The target was the 2-isopropylmalate synthase LeuA allosteric (dimerisation) domain-containing protein from Rhodococcus.

Target sequence: MNTLSSTTFSSDCFAARYGAPLPRDLRDQAANMSWAAFLQRFGARTGPIRLGSWSAQPGPGGQTRFDATFGVGNAIHTTTATSHGPIDALTSMLYDAGFHIEILNFHQQRVSGRRRGTSESGIHAAEIATFVLCEFDGRRAWSMAMDGDGTSSSIRAIIGAANMLHG

Starting minibinder sequence: MRYYEEQLELIKEQGKLDTALLTARTIIREIREAIREGDADLVEDLAEDLREVLREIRRIRRRMERRARRQ

Predicted complex (target, then binder):
């Protein structure tokens, strides 16, 4: 008689590193992956879209103005969107730049910096991990990014997914 | 300046609301899949997760409403 379900939980490389499990619907794809393989497959990567900076400031009518600078191929792109939230603004900017995506799944969690020597200075990294599943033209991609700020980790994960789908 | 700081806090709340709404959509999709698979225990767990996110959404909206009235 084989012991079934317990093996899956012990093979989660993200949980082994940070003490928090991967999103339920990503665990099967990441089963038995090393951390390095996980980052290669699912870590937010640069591609045709490279985020430079972004900022938000108050706008008229209680809305928010979002500005972003990002590279597309060899060009530098500066865009502005007015919206009720930063993620909505980002997807609008990507759409206007020709990088259509639909966010199907979104998971965000705070993790402690459990890794020894994660920072060269020994400074711990208190991180917020964002996992997104995005779709374009029938293709899907999971993307993960980590940042000290939840909005920043979301932006990086979403841009990473757009690069996977359009790159 | 207090007015500018209140606007910045409202922007932060908008980001939290975006996040919470996306999380709720994800849980709803997961519930549909669990129903298709006939996994009643998972549906129950996900329903509890959804209730938690809905409570968070309500808290965020109440904070946003209070801040908007101060302006």
């Amino acid at each position: 008689m084989n012991t079934l379900s317990s093996t899956t939980f012990s093979s989660d490389c993200f949980a082994a590193r940070y003490g928090a499990p991967l999103p339920r619907d990503l665990r099967d794809q990441a089963a038995n992956m090393s951390w390095a393989a996980f980052l290669q497959r699912f870590g937010a990567r640069t591609g045709p879209i490279r985020l430079g900076s972004w900022s938000a400031q108050p706008g008229p009518g209680g809305q928010t103005r979002f500005d972003a600078t990002f590279g597309v191929g060899n060009a530098i792109h500066t865009t502005t969107a007015t919206s009720h939230g930063p993620i909505d603004a980002l997807t609008s900017m990507l759409y206007d730049a020709g990088f259509h995506i639909e966010i199907l799944n979104f998971h965000q969690q705070r993790v402690s910096g459990r890794r020894r020597g994660t920072s060269e200075s020994g400074i711990h990294a208190a991180e917020i991990a964002t996992f997104v599943l995005c779709e374009f033209d029938g293709r899907r991609a999971w993307s993960m990014a980590m940042d000290g700020d939840g909005t920043s980790s979301s932006i990086r994960a979403i841009i990473g997914a757009a690069n996977m789908l359009h790159g | 300046m207090r007015y500018y700081e209140e606007q910045l806090e409202l922007i932060k709340e908008q980001g939290k609301l975006d996040t919470a709404l996306l999380t709720a959509r994800t849980i709803i999709r997961e519930i549909r899949e669990a129903i298709r698979e006939g996994d009643a225990d998972l549906v129950e767990d996900l329903a509890e997760d959804l209730r938690e996110v809905l409570r968070e959404i309500r808290r965020i909206r109440r904070r946003m409403e209070r801040r908007a009235r101060r302006q």

All structures and binding effects described here were predicted by computation, not measured.

As a result of the binder swap I11->M, in helix 1, predicted affinity decreased. A branched hydrophobic side chain became a longer, flexible one, but neither design could be placed reliably on the target, so no contact explained the loss. The starting design remained the running best.

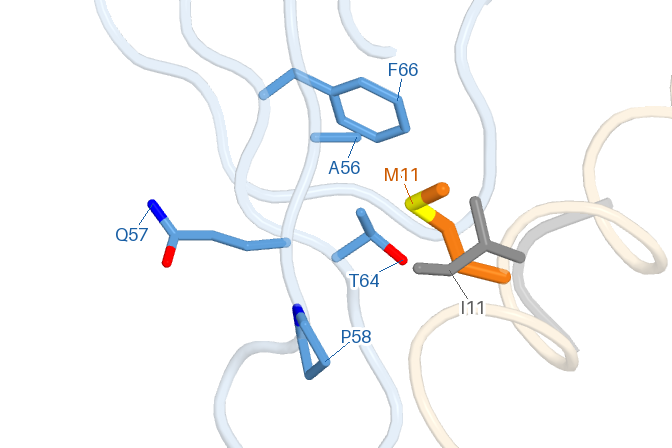
I11->M beside target A56, P58 and T64, with the old side chain gray, the new one orange and target residues blue. These views use one predicted model apiece and draw its polar contacts as dashes; a bond that most other predictions lack is treated as absent in the text.

The next variant carried T19->I and E33->R in helix 2; modelled binding was greatly enhanced, and it became the running best. A well-defined complex emerged, with binder I19 nestled against target I87, F106, Q108 and G150, and binder R33 in a salt bridge with target D25. A nonpolar side chain plausibly suited that largely hydrophobic patch, as a positive charge suited the aspartate, but neither swap was tested alone.

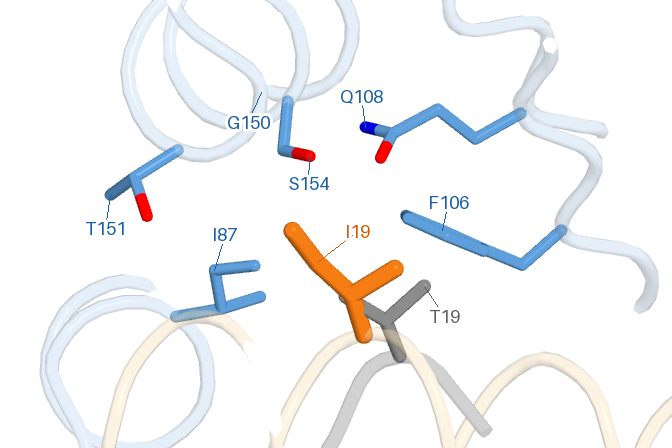
T19->I among target I87, F106, Q108 and G150.

The affinity of the Q14->Y, I19->W, R29->M and E30->H variant was estimated to be far lower than that of the running best. Binder Q14 had hydrogen-bonded to target T64, and binder R29 to the backbone of target L104; now no reliable pose remained. Losing those bonds or crowding position 19 may have outweighed any relief from removing the charge of binder E30 near target D25.

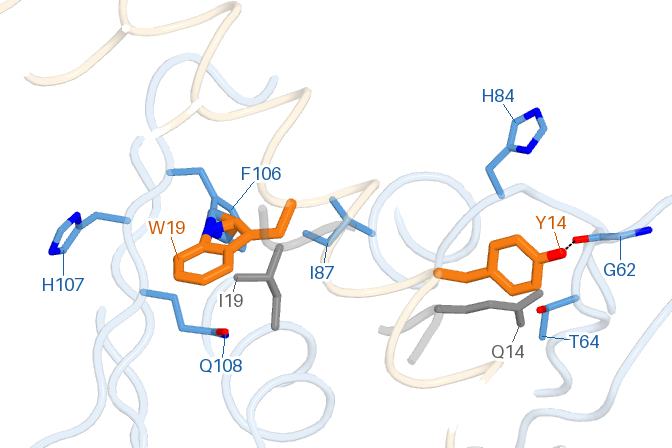
I19->W and Q14->Y with target T64, H84, I87 and F106.

With I11->M, K16->N, I19->M and R33->E applied, predicted binding was sharply reduced. The binder lost its defined placement, in which its I11 had touched target A56 and its I19 the hydrophobic patch. Glutamate at 33 could not pair with target D25 as arginine had, though its share of the loss was unclear.

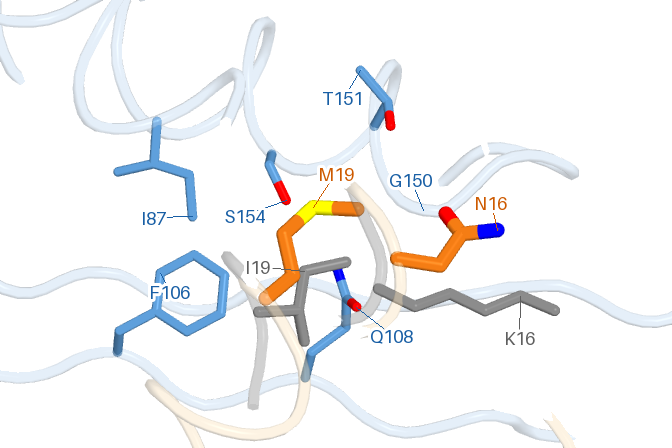
I19->M and K16->N with target I87, F106 and Q108.

As a result of Q7->E, D18->K, I19->F and R29->A, computed affinity fell steeply. Binder Q7 had rested on target P58, and binder D18 had hydrogen-bonded to the backbone of target I87 and D88. Lysine cannot accept such bonds, nor can alanine replace arginine as a donor, so several swaps could explain why no convincing complex formed.

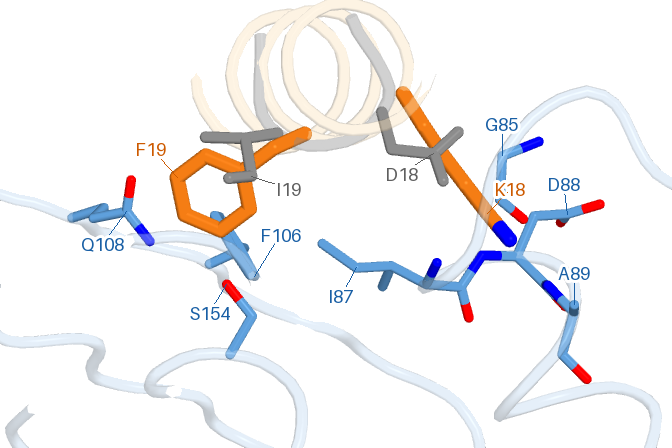
I19->F and D18->K, laid onto the earlier pose, near target I87, D88 and F106.

Another variant carried K16->N alone; predicted binding was enhanced, making it the running best. Neither side chain, in the loop between helices 1 and 2, touched the target consistently, and binder Q14 lost its packing against target H84. The contacts did not explain the gain.

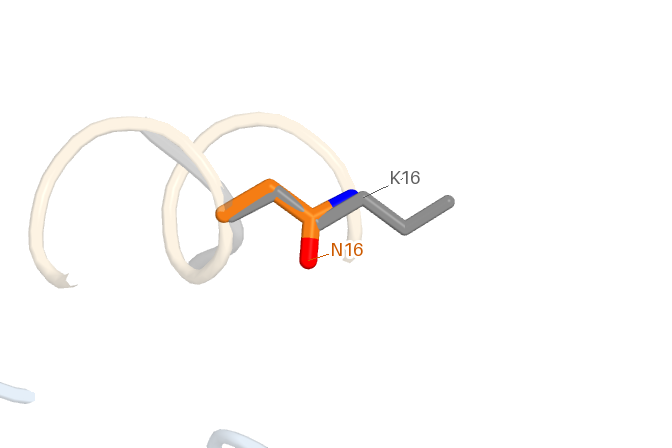
K16->N, with no target residue close enough to draw.

The affinity of the D18->T, I19->H, T26->Q and E30->D variant was estimated to be far below that of the running best. The binder adopted a different pose: its H19 bonded to the backbone of target L39 and Q40, its D30 bonded to target Y18, and its T18 and Q26 only grazed the surface. Together, the swaps apparently undid the hold of helix 2 around target I87 and F106.

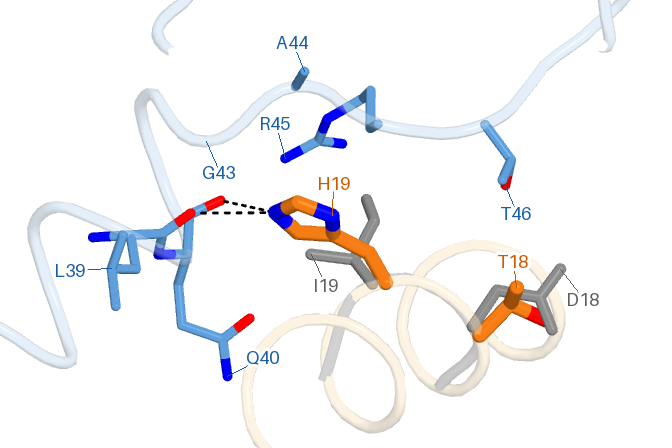
I19->H and D18->T near target L39, Q40 and T46, with the old binder laid onto the new pose.

With I19->Y applied, modelled binding was greatly reduced. Isoleucine had fitted against target I87 and F106, whereas tyrosine left no settled pose, perhaps because its ring was too large for the space.

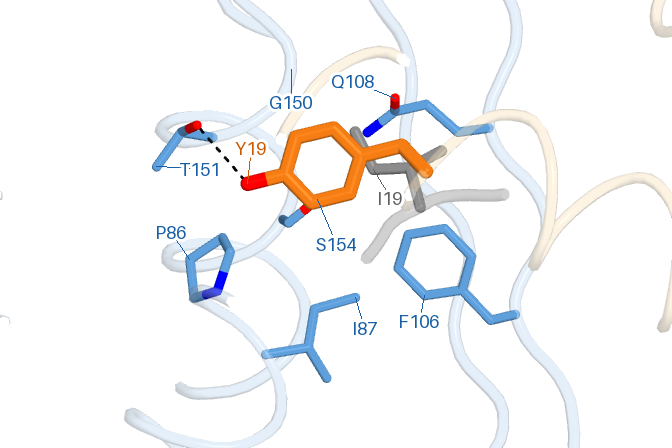
I19->Y among target P86, I87, F106 and Q108.

As a result of I19->E, predicted affinity dropped sharply. Again the binder could not be placed with confidence. Burying a carboxylate against target I87 and F106 would probably strip it of water without supplying a compensating charge.

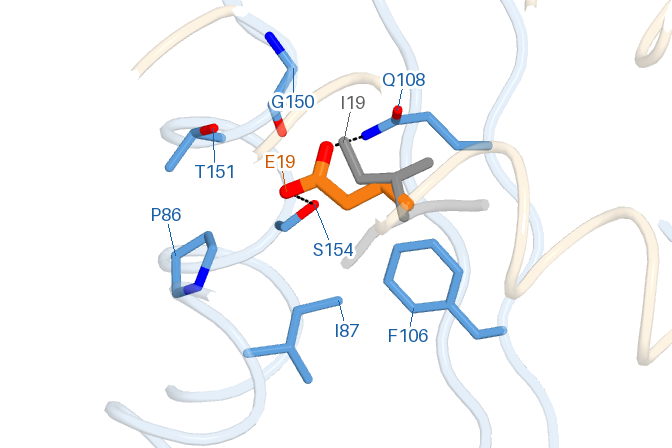
I19->E beside target I87, F106 and G150.

A further variant carried I19->F; computed binding was severely diminished. Although nonpolar, phenylalanine also gave no dependable pose. Taken with the other swaps at this position, that suggested the patch selected for the compact, branched shape of isoleucine as well as its hydrophobicity.

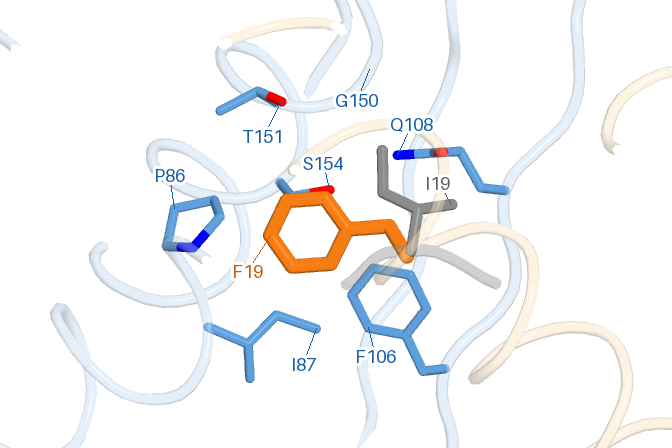
I19->F with target I87, F106, Q108 and G150.

The affinity of the Q14->H, R25->Y, T26->W and E30->N variant was estimated to be much lower than that of the running best. The pose shifted, and binder positions 14, 25 and 26 lost their hydrogen bonds to target T64, I103 and F106 respectively. Binder W26 lay against target L104 and bonded to target N105, but this apparently did not compensate.

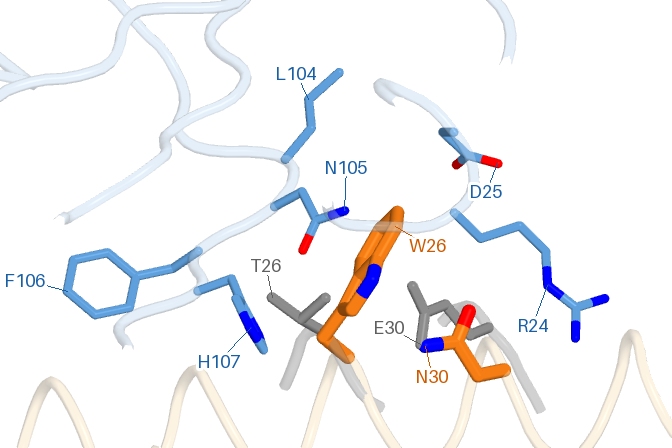
T26->W and E30->N near target D25, L104, N105 and F106.

With I11->E applied, binding was predicted to be greatly reduced. Binder I11 had leaned on target W54 and A56, and glutamate left no reliable pose. A charge was probably ill suited to these nonpolar neighbours.

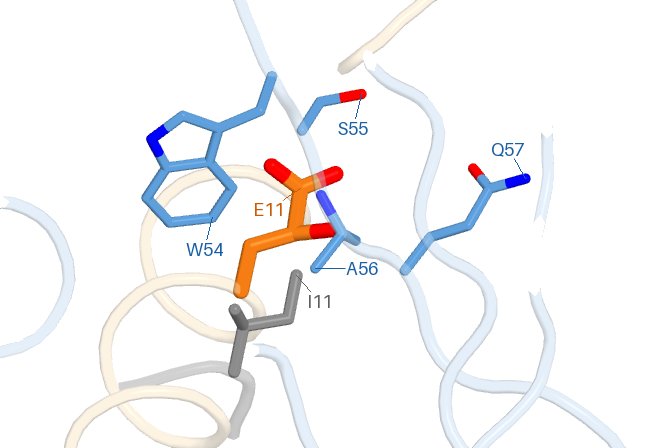
I11->E beside target W54 and A56.

As a result of T26->V, modelled affinity decreased steeply. Binder T26 had touched target N105 and H107 and hydrogen-bonded to the backbone of target F106; valine kept only the N105 contact. Binder D18 also lost its bond to the backbone of target D88. Since valine resembles threonine in size and branching, the missing hydroxyl was the likeliest cause.

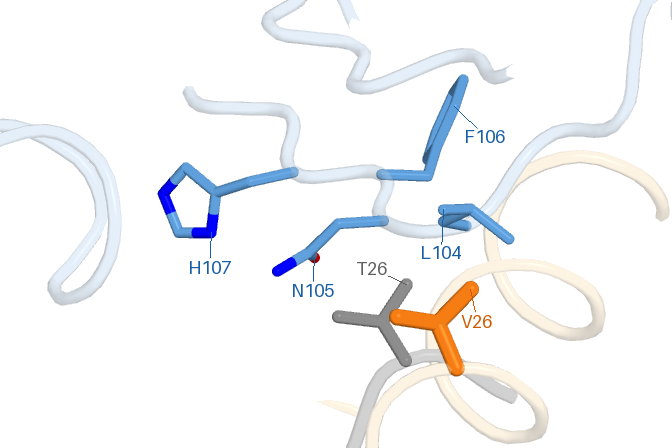
T26->V against target N105, F106 and H107.

The next variant combined E5->L, A40->P, R51->E and Q71->R; predicted binding was enhanced, and all four swaps entered the running best. None of these positions had touched the target steadily, and afterwards only binder R71 brushed it, at G61. The pose shifted, however, bringing binder Y3 onto target P21 and L22 and binder Y4 onto target H107. In exchange, binder I11, Q14 and I19 left target A56, T64 and Q108 respectively. The new aromatic packing may have helped, but no single swap could be credited.

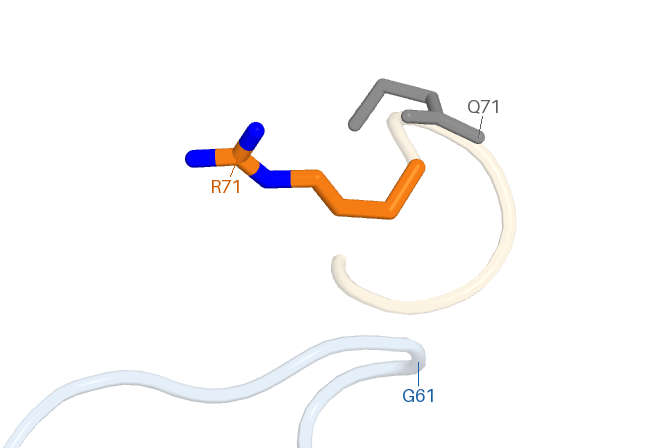
Q71->R near target G61, with the old binder laid onto the new pose.

The affinity of the A68->S and R71->L variant was estimated to be lower than that of the running best. Binder A68, in helix 3, and the terminal R71 had both reached target G61, whereas neither replacement kept a lasting contact. The pose shifted and binder Y3 and Y4 lost their new packing, suggesting that the tail helped to set the orientation.

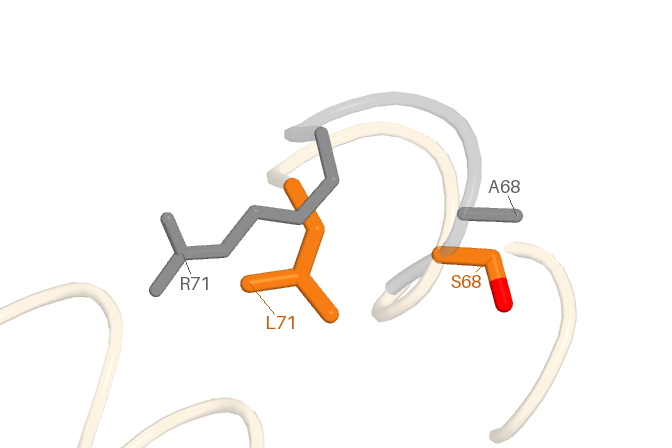
A68->S and R71->L, with the old binder laid onto the new pose and no target residue close enough to draw.

With E6->D applied, computed binding was reduced. Binder E6, in helix 1, had lain against target Q109 and R110 and formed a salt bridge with the latter. Aspartate kept the charge but lost these contacts, probably because it was a methylene too short. Binder Y3 and Y4 again lost packing as the pose moved.

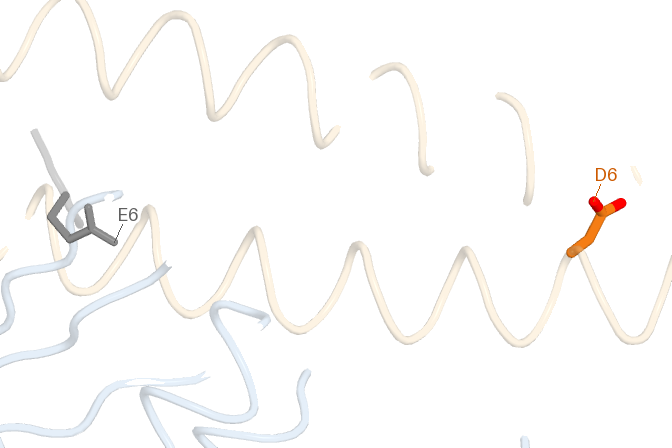
E6->D, with the old binder laid onto the new pose and no target residue near enough to show.

As a result of L10->V, predicted affinity decreased. Binder L10, in helix 1, had spanned target Q108, Q109 and I128, while valine reached only I128, and binder Q14 lost a hydrogen bond to target Q108. The site seemed to need the length of leucine.

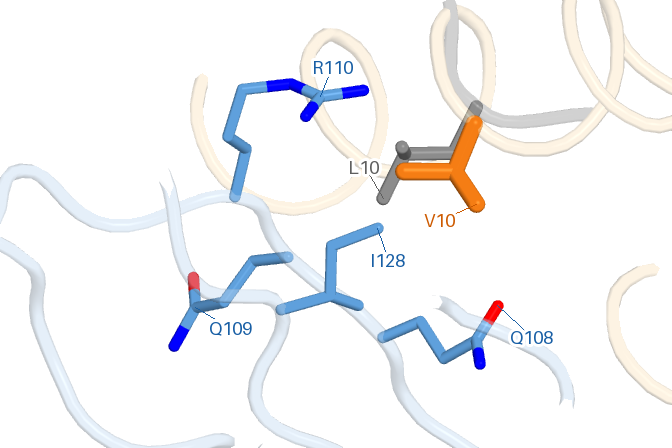
L10->V beside target Q108, Q109 and I128.

Another variant carried N16->E; modelled binding was greatly diminished. In the running best, binder N16 had come to rest on target P86. Glutamate lost that contact, and the pose shifted at the expense of binder Y3 and Y4. As asparagine outperformed both lysine and glutamate, this loop may have preferred a shorter, neutral residue.

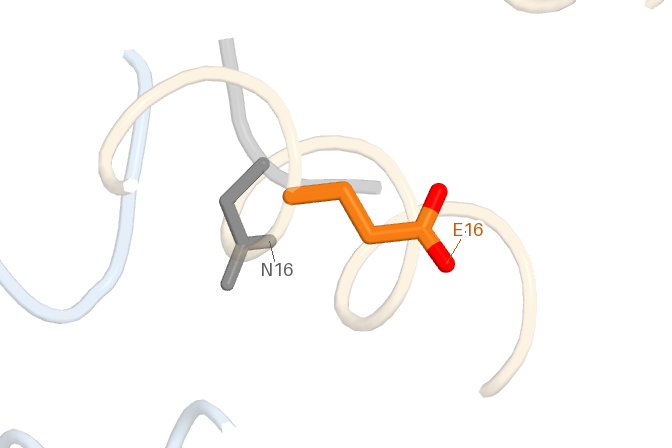
N16->E, with the old binder laid onto the new pose and no target residue within drawing range.

The best design overall carried E5->L, K16->N, T19->I, E33->R, A40->P, R51->E and Q71->R. Its interface was confidently modelled, and it was predicted to bind far better than the start.

Final sequence: MRYYLEQLELIKEQGNLDIALLTARTIIREIRRAIREGDPDLVEDLAEDLEEVLREIRRIRRRMERRARRR

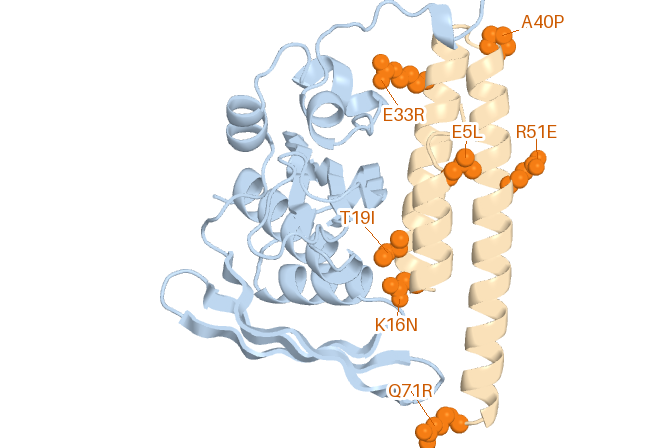
The final complex, with the target pale blue, the binder pale orange and side chains that differ from the start as orange spheres.

The predictions favored a binder that covered target I87 and F106 and followed the strand from target E102 to R110. On binder helix 2, that meant aliphatic I19 and L22, flanked by side chains that bonded to the target backbone: the carboxylate of D18, the guanidinium of R25 and the hydroxyl of T26. Binder R33 supplied a positive charge, finally paired with target D28. Of these, only I19 and T26 were probed by single swaps.

On binder helix 1, the predictions favored reach, with E6 extending to target R110 and L10 across target Q108, Q109 and I128. Neutral N16 in the binder's loop, the rings of its Y3 and Y4, and its small A68 completed the preferred pose. They disfavored aromatic or acidic residues at binder position 19, glutamate at 11, a charge at 16, loss of the hydroxyl at 26, and shorter side chains at 6 and 10.